# Fitting a minibinder to a bacterial DUF4248 protein

A surface that mixes charged and hydrophobic groups poses a chemical problem: a binder must cover the greasy parts while compensating polar groups for the water they lose. Here that surface belongs to a bacterial DUF4248 domain-containing protein, and its partner is an 80-residue minibinder. All structures and binding effects are model predictions, and experiments might disagree.

Target: MKQEEPKFELRGYTTKELTKMYKCSYKTWRTWIDPHKDKIGERRGHTYTIIQVKCIVDILGYPDLDAA

Starting binder: NPEAYFESLSPGERERLNADARALLRLFREAIERGDDEAAEVLIDRLRAFFRRYPFPALRHQFRRLERRYRRERRRRRAQ

Modelled complex:
């Protein structure tokens, strides 16, 4: 079955969701995120907002959605 | 300073480069899956050059994972 290339959906995500999507450990996640904390801002609870997620994707690149 | 240059790119430029990287990674994954080592090696060189200039952490991470997969599969085939 052919699928159109999956598009990363721009919405709020938890850290757990993002590390699963990026296929990285939390330690690796912190390594990527911590240098840009001033741009990204703090999570609200356990969740990054839409704006924070857009910033994260601009910094890290899109997650690997094709590895399914 | 390549890191400063990369961080100064506009959102539109970043989005285009993101799409370019994903296209190259897709081609690399496909070459690995069909066992086309010549194409895979060409794509490795292109991806290395790309990430030297545009070091997106997550896309580079995906590249490194694919590269390890490729080396394992190539080694397995050549050991037969």
């Amino acid at each position: 079955m052919k699928q159109e290339e999956p598009k990363f959906e721009l919405r709020g995500y938890t850290t757990k969701e993002l590390t699963k999507m990026y296929k990285c450990s939390y330690k690796t996640w912190r390594t990527w995120i911590d240098p840009h904390k001033d741009k990204i801002g703090e999570r609200r609870g356990h969740t990054y907002t839409i704006i924070q997620v857009k910033c994260i994707v601009d910094i890290l690149g899109y997650p690997d959605l094709d590895a399914a | 300073n390549p890191e400063a240059y990369f961080e100064s790119l506009s959102p539109g430029e970043r989005e285009r480069l993101n799409a370019d990287a994903r296209a190259l990674l897709r081609l690399f994954r496909e070459a690995i899956e069909r066992g086309d080592d010549e194409a895979a090696e060409v794509l490795i060189d292109r991806l290395r050059a790309f990430f030297r200039r545009y070091p997106f952490p997550a896309l580079r991470h995906q590249f490194r994972r694919l590269e390890r997969r490729y080396r394992r599969e190539r080694r397995r085939r050549r050991a037969q």

Substitutions are always in the binder, and each variant is compared with the working design, the best so far.

## 1. p.Pro11Ser + p.Leu66Tyr

The starting binder cannot be placed reliably, so Pro11 (helix 2) and Leu66 (helix 4) have no assignable contacts. The pair is predicted to improve binding and is kept. Ser11 hydrogen-bonds to target Lys54 and Asp58, while Tyr66 grazes target Asp64 and Ala67. Serine offers a hydroxyl that proline lacks, though either substitution could be responsible.

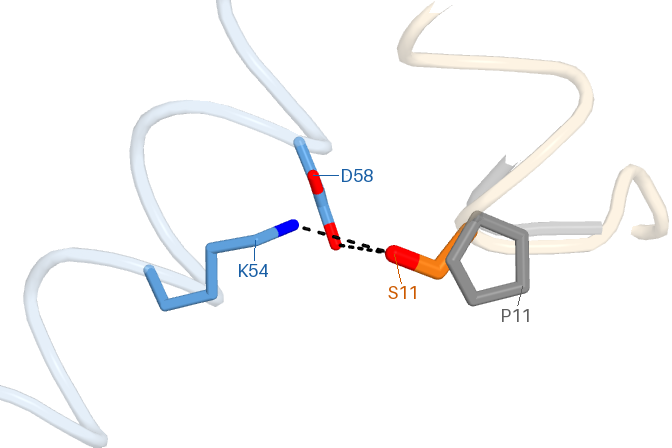
p.Pro11Ser beside target Lys54 and Asp58, with the old side chain gray, the new orange and target residues blue. Throughout, dashed lines are the polar contacts of just the one model drawn; the description keeps to bonds found in a majority of the models.

## 2. p.Glu15Gln + p.Asn18Ser + p.Asp20Glu + p.Arg22Met

Along helix 2, Glu15 hydrogen-bonds to target Tyr62, Asn18 lies against target Gly61 and Tyr62, Arg22 brushes target Glu5 and Tyr62, and Asp20 has no lasting partner. This variant scores above the working design and replaces it. Gln15 makes only glancing contact, but Ser18 hydrogen-bonds to the backbone of target Tyr62, Met22 rests against that residue, and binder Arg26 gains a salt bridge to target Glu4. A better fit around the tyrosine may explain the gain.

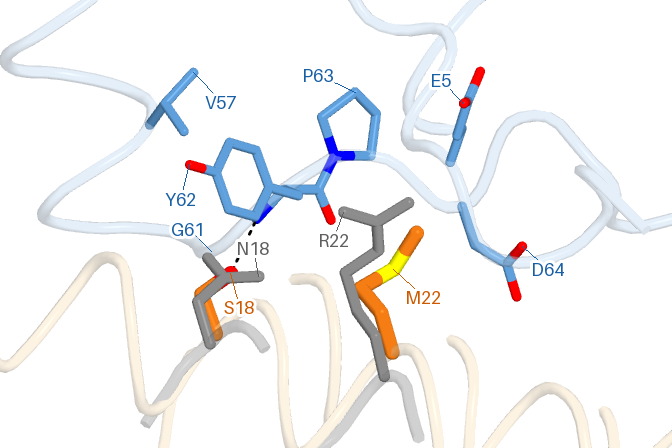
p.Arg22Met + p.Asn18Ser near target Gly61, Tyr62 and Asp64.

## 3. p.Phe6Pro + p.Ser18Glu + p.Leu24Ala

Phe6 (helix 1) skims target Ile59; in helix 2, Ser18 holds the target Tyr62 backbone and Leu24 makes no persistent contact. The variant is far less likely to bind, by the model, and has no dependable placement. Proline may disrupt helix 1, and glutamate cannot reproduce serine's compact hydroxyl.

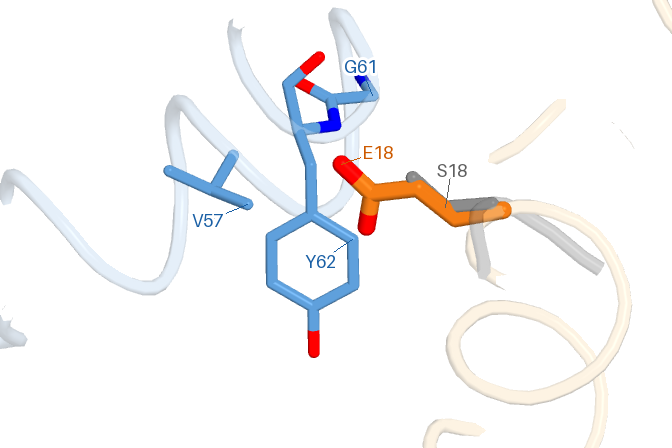
p.Ser18Glu overlaid on the earlier pose, near target Val57, Gly61 and Tyr62.

## 4. p.Arg29Phe + p.Phe56Asn

Arg29 (helix 2) lightly touches target Asp64, Asp66 and Ala67, while the binder's loop residue Phe56 covers target Leu60 and Gly61. These substitutions are expected to reduce affinity sharply. No convincing complex forms, plausibly because both a positive charge near acidic residues and a hydrophobic cover are removed.

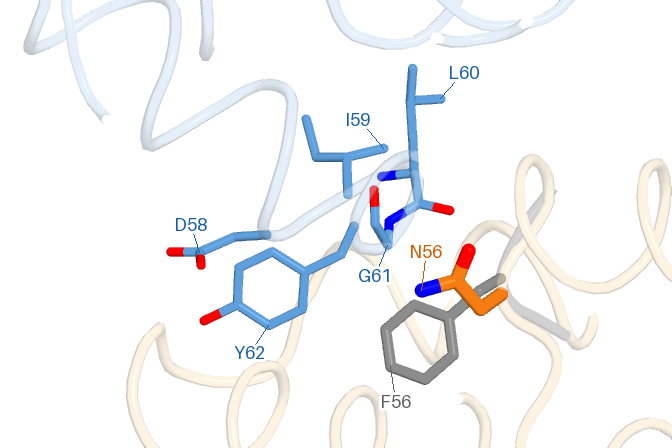
p.Phe56Asn overlaid on the earlier pose, near target Leu60 and Gly61.

## 5. p.Gln15Phe + p.Arg26Met + p.Arg29His

On helix 2, Gln15 grazes target Lys54, Asp58 and Tyr62, Arg26 pairs with target Glu4, and Arg29 borders the target's acidic tail. The set is predicted to weaken binding greatly, and the binder's position becomes uncertain. Lost positive charge could contribute, as could phenylalanine's bulk.

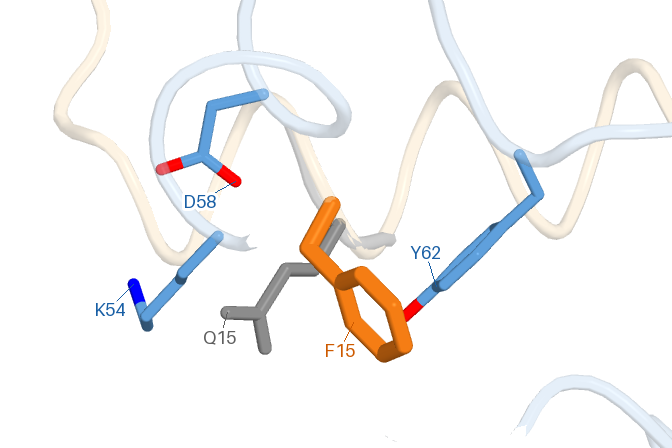
p.Gln15Phe overlaid on the earlier pose, near target Lys54, Asp58 and Tyr62.

## 6. p.Arg14Lys + p.Tyr66Val

Arg14 (helix 2) hydrogen-bonds to the backbone of target Asp58, and Tyr66 (helix 4) to target Asp64. The variant scores far below the working design. Both bonds disappear; Lys14 still touches target Asp58 but sits near target Lys39. Like-charge repulsion and the missing guanidinium may matter, although Val66 also loses contact.

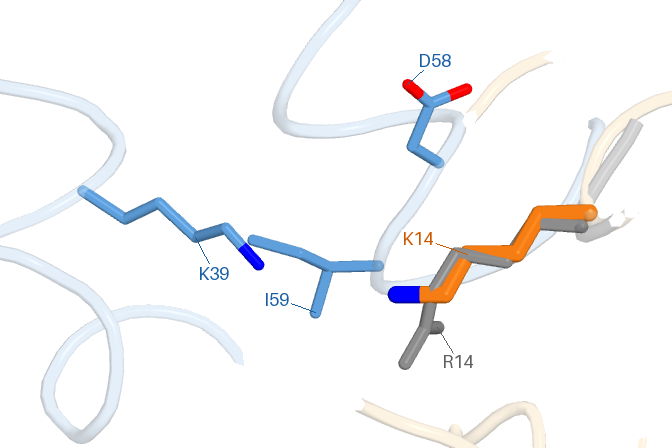
p.Arg14Lys among target Lys39, Asp58 and Ile59.

## 7. p.Arg14His + p.Gln15Met + p.Ser18Phe + p.Ala58Phe

Arg14 and Ser18 bond to the target backbone, with Gln15 peripheral. Ala58 (helix 4) nestles among target Tyr22, Trp32 and Leu60, hydrogen-bonding backbone to backbone with the leucine. The combination is predicted to impair binding severely, leaving no reliable arrangement. Rings probably crowd positions 18 and 58, though neither substitution is isolated.

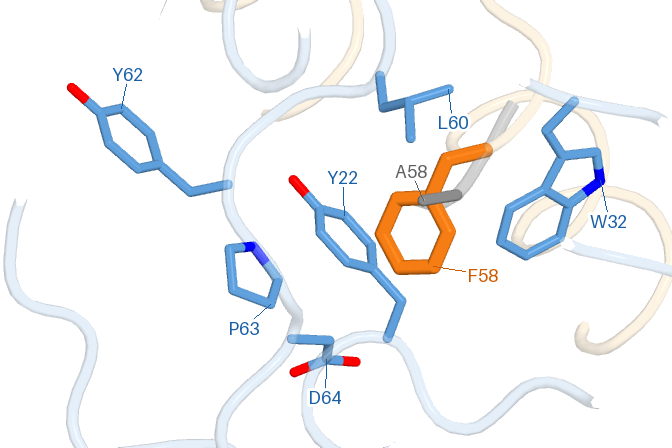
p.Ala58Phe beside target Tyr22, Trp32 and Leu60.

## 8. p.Ser11Asn + p.Met22Gln + p.Gln62Arg

Ser11 bonds to target Lys54 and Asp58, Met22 contacts target Tyr62, and binder Gln62 (helix 4) leans on target Asp64. A large reduction in affinity is expected. Gln22 retains contact and Arg62 bonds to the backbone of target Tyr62 and Pro63, but Asn11 disengages, and binder Arg14 and Ser18 lose their hydrogen bonds. The new bonds apparently cannot offset helix 2's loosened grip.

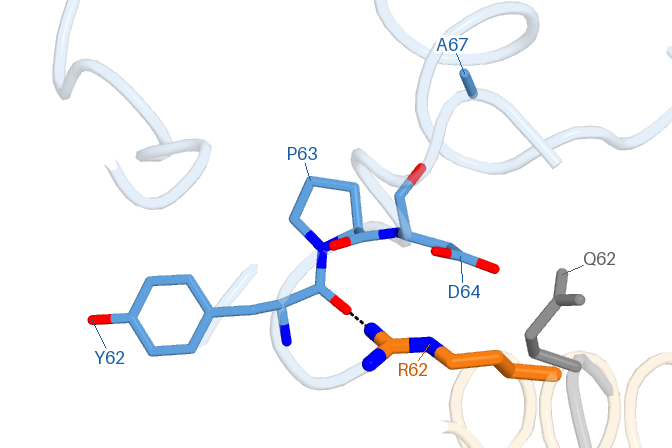
p.Gln62Arg beside target Tyr62, Pro63 and Asp64.

## 9. p.Ala49Gly + p.Phe51Leu

Neither Ala49 nor Phe51, both in helix 3, consistently touches the target. The pair is predicted to strengthen binding and is carried forward. The new residues also stay off the interface, yet binder His61 (helix 4) now bonds to the backbone of target Lys23 and contacts target Cys24. Internal repacking may have repositioned helix 4.

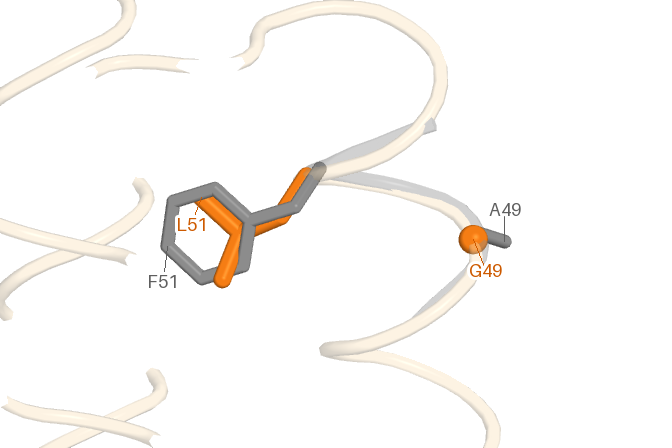
p.Ala49Gly + p.Phe51Leu, with no target residue near enough to draw.

## 10. p.Leu59Ile + p.Gln62Ala + p.Tyr66Leu

In helix 4, Leu59 meets target Gly61, while Gln62 touches target Asp64 and Tyr66 hydrogen-bonds to it. This variant is expected to enhance affinity and becomes the working design. Ile59 only brushes target Leu60 and Tyr62, and Ala62 and Leu66 skim target Asp64. Binder Arg29, however, now lies against target Asp66 and forms a salt bridge with Asp64. Trimming helix 4 may let the acidic tail settle against that arginine.

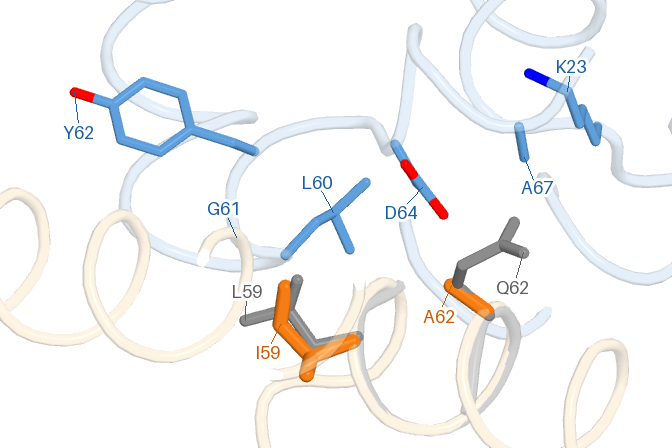
p.Leu59Ile + p.Gln62Ala near target Leu60, Gly61, Tyr62 and Asp64.

## 11. p.Ser18Lys + p.Pro57Trp

Ser18 bonds to the target Tyr62 backbone, and Pro57, at the start of helix 4, fits against target Trp32 and Leu60. The model finds this variant much less likely to bind and cannot place it confidently. Both replacements may be too large for such close approaches.

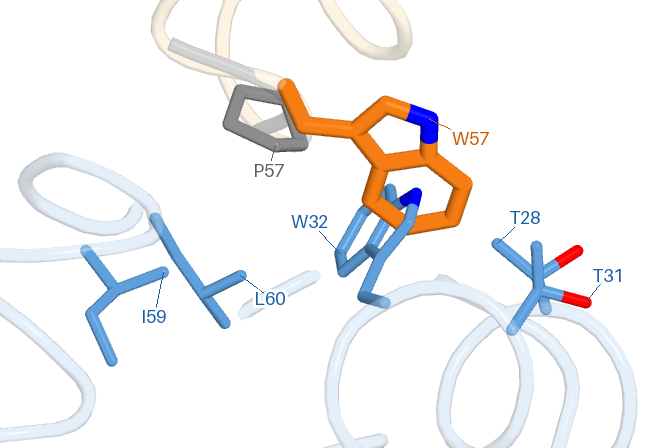
p.Pro57Trp overlaid on the earlier pose, near target Trp32 and Leu60.

## 12. p.Arg14Met + p.Arg26Gln + p.Arg29Phe

Arg14 holds the target Asp58 backbone and Arg29 pairs with target Asp64; Arg26 by now lacks a stable partner. Binding is predicted to weaken drastically, with no well-defined complex. Methionine and phenylalanine cannot supply arginine's charge or hydrogen-bond donors, a likely cause.

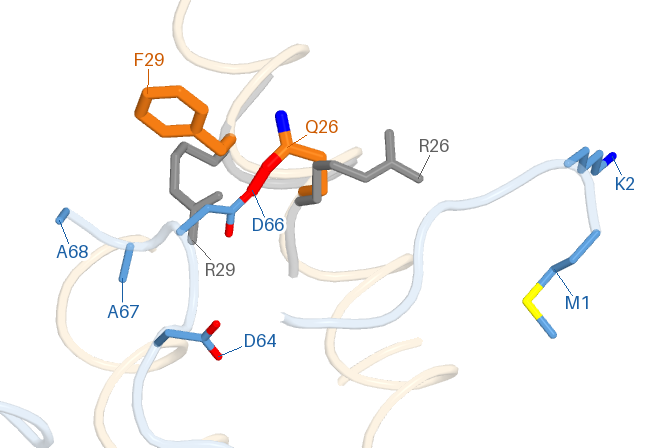
p.Arg29Phe + p.Arg26Gln near target Asp64, Asp66 and Ala67.

## 13. p.Arg29Gln + p.Phe56Val

Arg29 engages the target's acidic tail, and Phe56 covers target Leu60 and Gly61. The pair scores far below the working design, and no trustworthy pose remains. Preserving polarity and hydrophobicity seems insufficient: glutamine lacks the charge and valine the broad ring, though their effects cannot be separated.

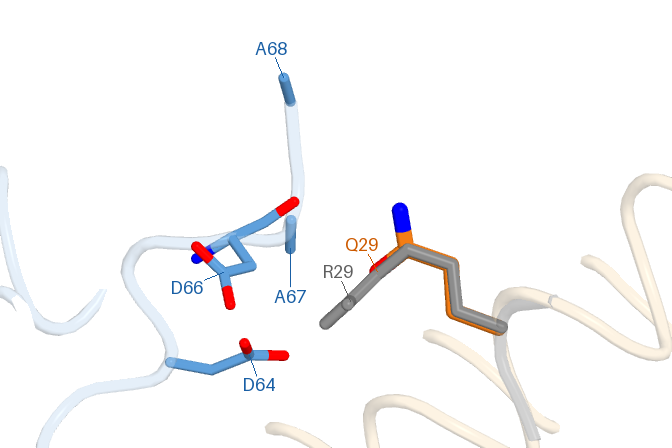
p.Arg29Gln overlaid on the earlier pose, near target Asp64, Asp66 and Ala67.

## 14. p.Leu25Asn + p.Arg65Glu

Leu25 (helix 2) has no regular target partner, whereas Arg65 (helix 4) lies along target Lys23. The substitutions are predicted to impair binding. Glu65 loses the lysine despite their opposite charges, and binder Met22 leaves target Asp64, although Ile59 gains contact with target Gly61. Asparagine might also unsettle helix 2.

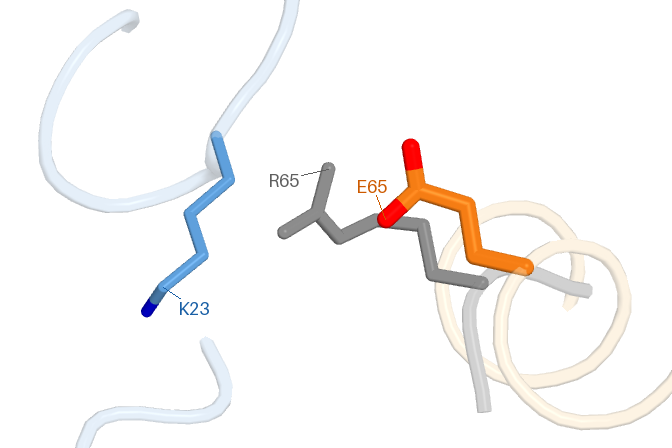
p.Arg65Glu beside target Lys23.

## 15. p.Arg29Lys + p.Ala58Gln + p.His61Phe

Arg29 pairs with target Asp64, Ala58 sits against target Tyr22, Trp32 and Leu60, and His61 bonds to the target Lys23 backbone. The set is expected to reduce affinity greatly, and placement becomes unreliable. Glutamine may be too large and polar for alanine's niche, and phenylalanine cannot make histidine's hydrogen bond.

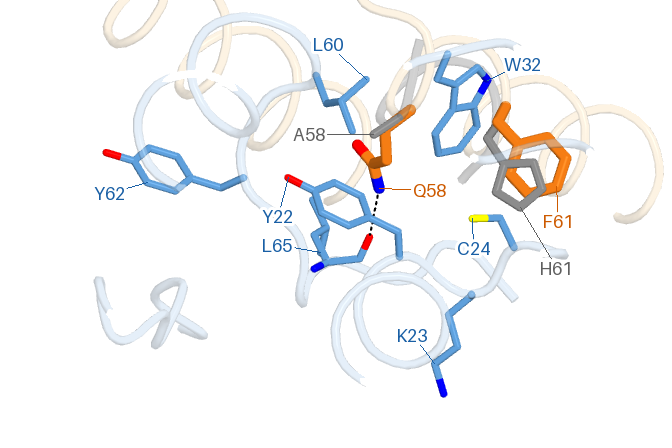
p.Ala58Gln + p.His61Phe near target Tyr22, Lys23, Trp32 and Leu60.

## 16. p.Glu7Asp + p.Ala19Gly

Glu7 (helix 1) makes no sustained target contact, and Ala19 (helix 2) just reaches target Tyr62. Predicted binding is essentially unchanged, so the working design stays. Asp7 and Gly19 behave like their predecessors, consistent with peripheral roles.

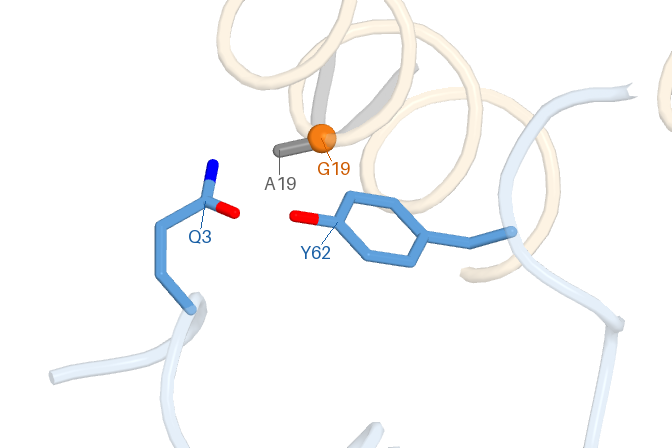
p.Ala19Gly near target Gln3 and Tyr62.

## 17. p.Met22Asn + p.Arg26Leu + p.Arg29Lys + p.His61Tyr

Met22 spans target Tyr62 and Asp64, Arg26 is unpartnered, Arg29 pairs with target Asp64, and His61 engages target Lys23, Cys24 and Trp32. The variant scores below the working design. Asn22 and Lys29 bond to the target backbone at Tyr62 and Asp66, respectively, and Leu26 grazes the latter. Tyr61 keeps histidine's packing without its hydrogen bond. Losing that bond and the salt bridge may outweigh the additions. Because a pose survives with Lys29 and another ring at 61, suspicion in variant 15 shifts toward Gln58.

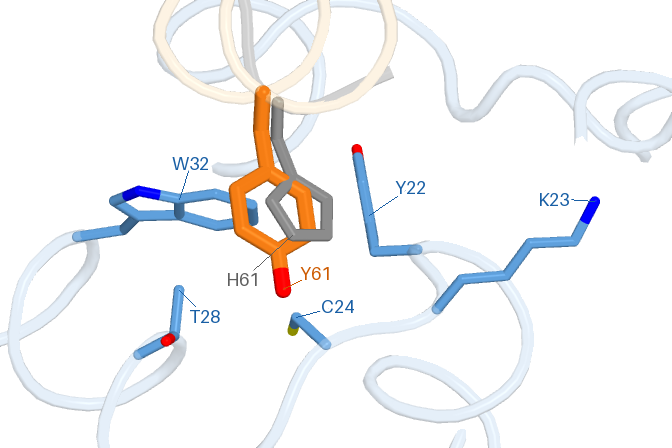
p.His61Tyr beside target Lys23, Cys24 and Trp32.

## The resulting design

Variant 10, which builds on variants 1, 2 and 9 while restoring Leu66, is the best overall. It scores far above the start and has a confidently predicted interface.

Final binder: NPEAYFESLSSGERQRLSAEAMALLRLFREAIERGDDEAAEVLIDRLRGFLRRYPFPAIRHAFRRLERRYRRERRRRRAQ

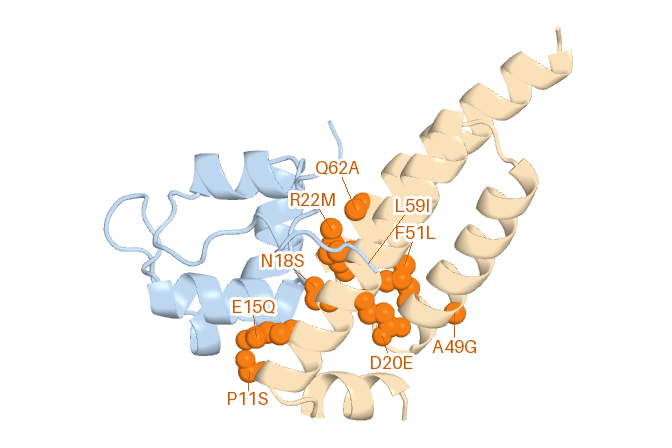
The final complex, with the target pale blue, the binder pale orange and side chains differing from the start as orange spheres.

## What this target wants

On binder helix 2, the predictions favor small hydroxyl side chains at 11, for target Lys54 and Asp58, and at 18, for the target Tyr62 backbone. They favor arginine at 14, for the target Asp58 backbone, and at 29, for the acidic tail, with flexible Met22 lying across target Tyr62 and Asp64.

Against the target's hydrophobic patch of Tyr22, Trp32 and Leu60, they favor the binder's aromatic Phe56 followed by compact Pro57 and Ala58. Nearby, binder His61 supplies both packing and a hydrogen bond, and Arg65 rests along target Lys23.

Because substitutions always come in groups here, individual preferences remain inferences. Still, the predictions argue against bulk at binder positions 18, 57 and 58, against replacing Arg14, Arg29 or Phe56, and against adding hydrogen bonds at the expense of those anchoring helix 2.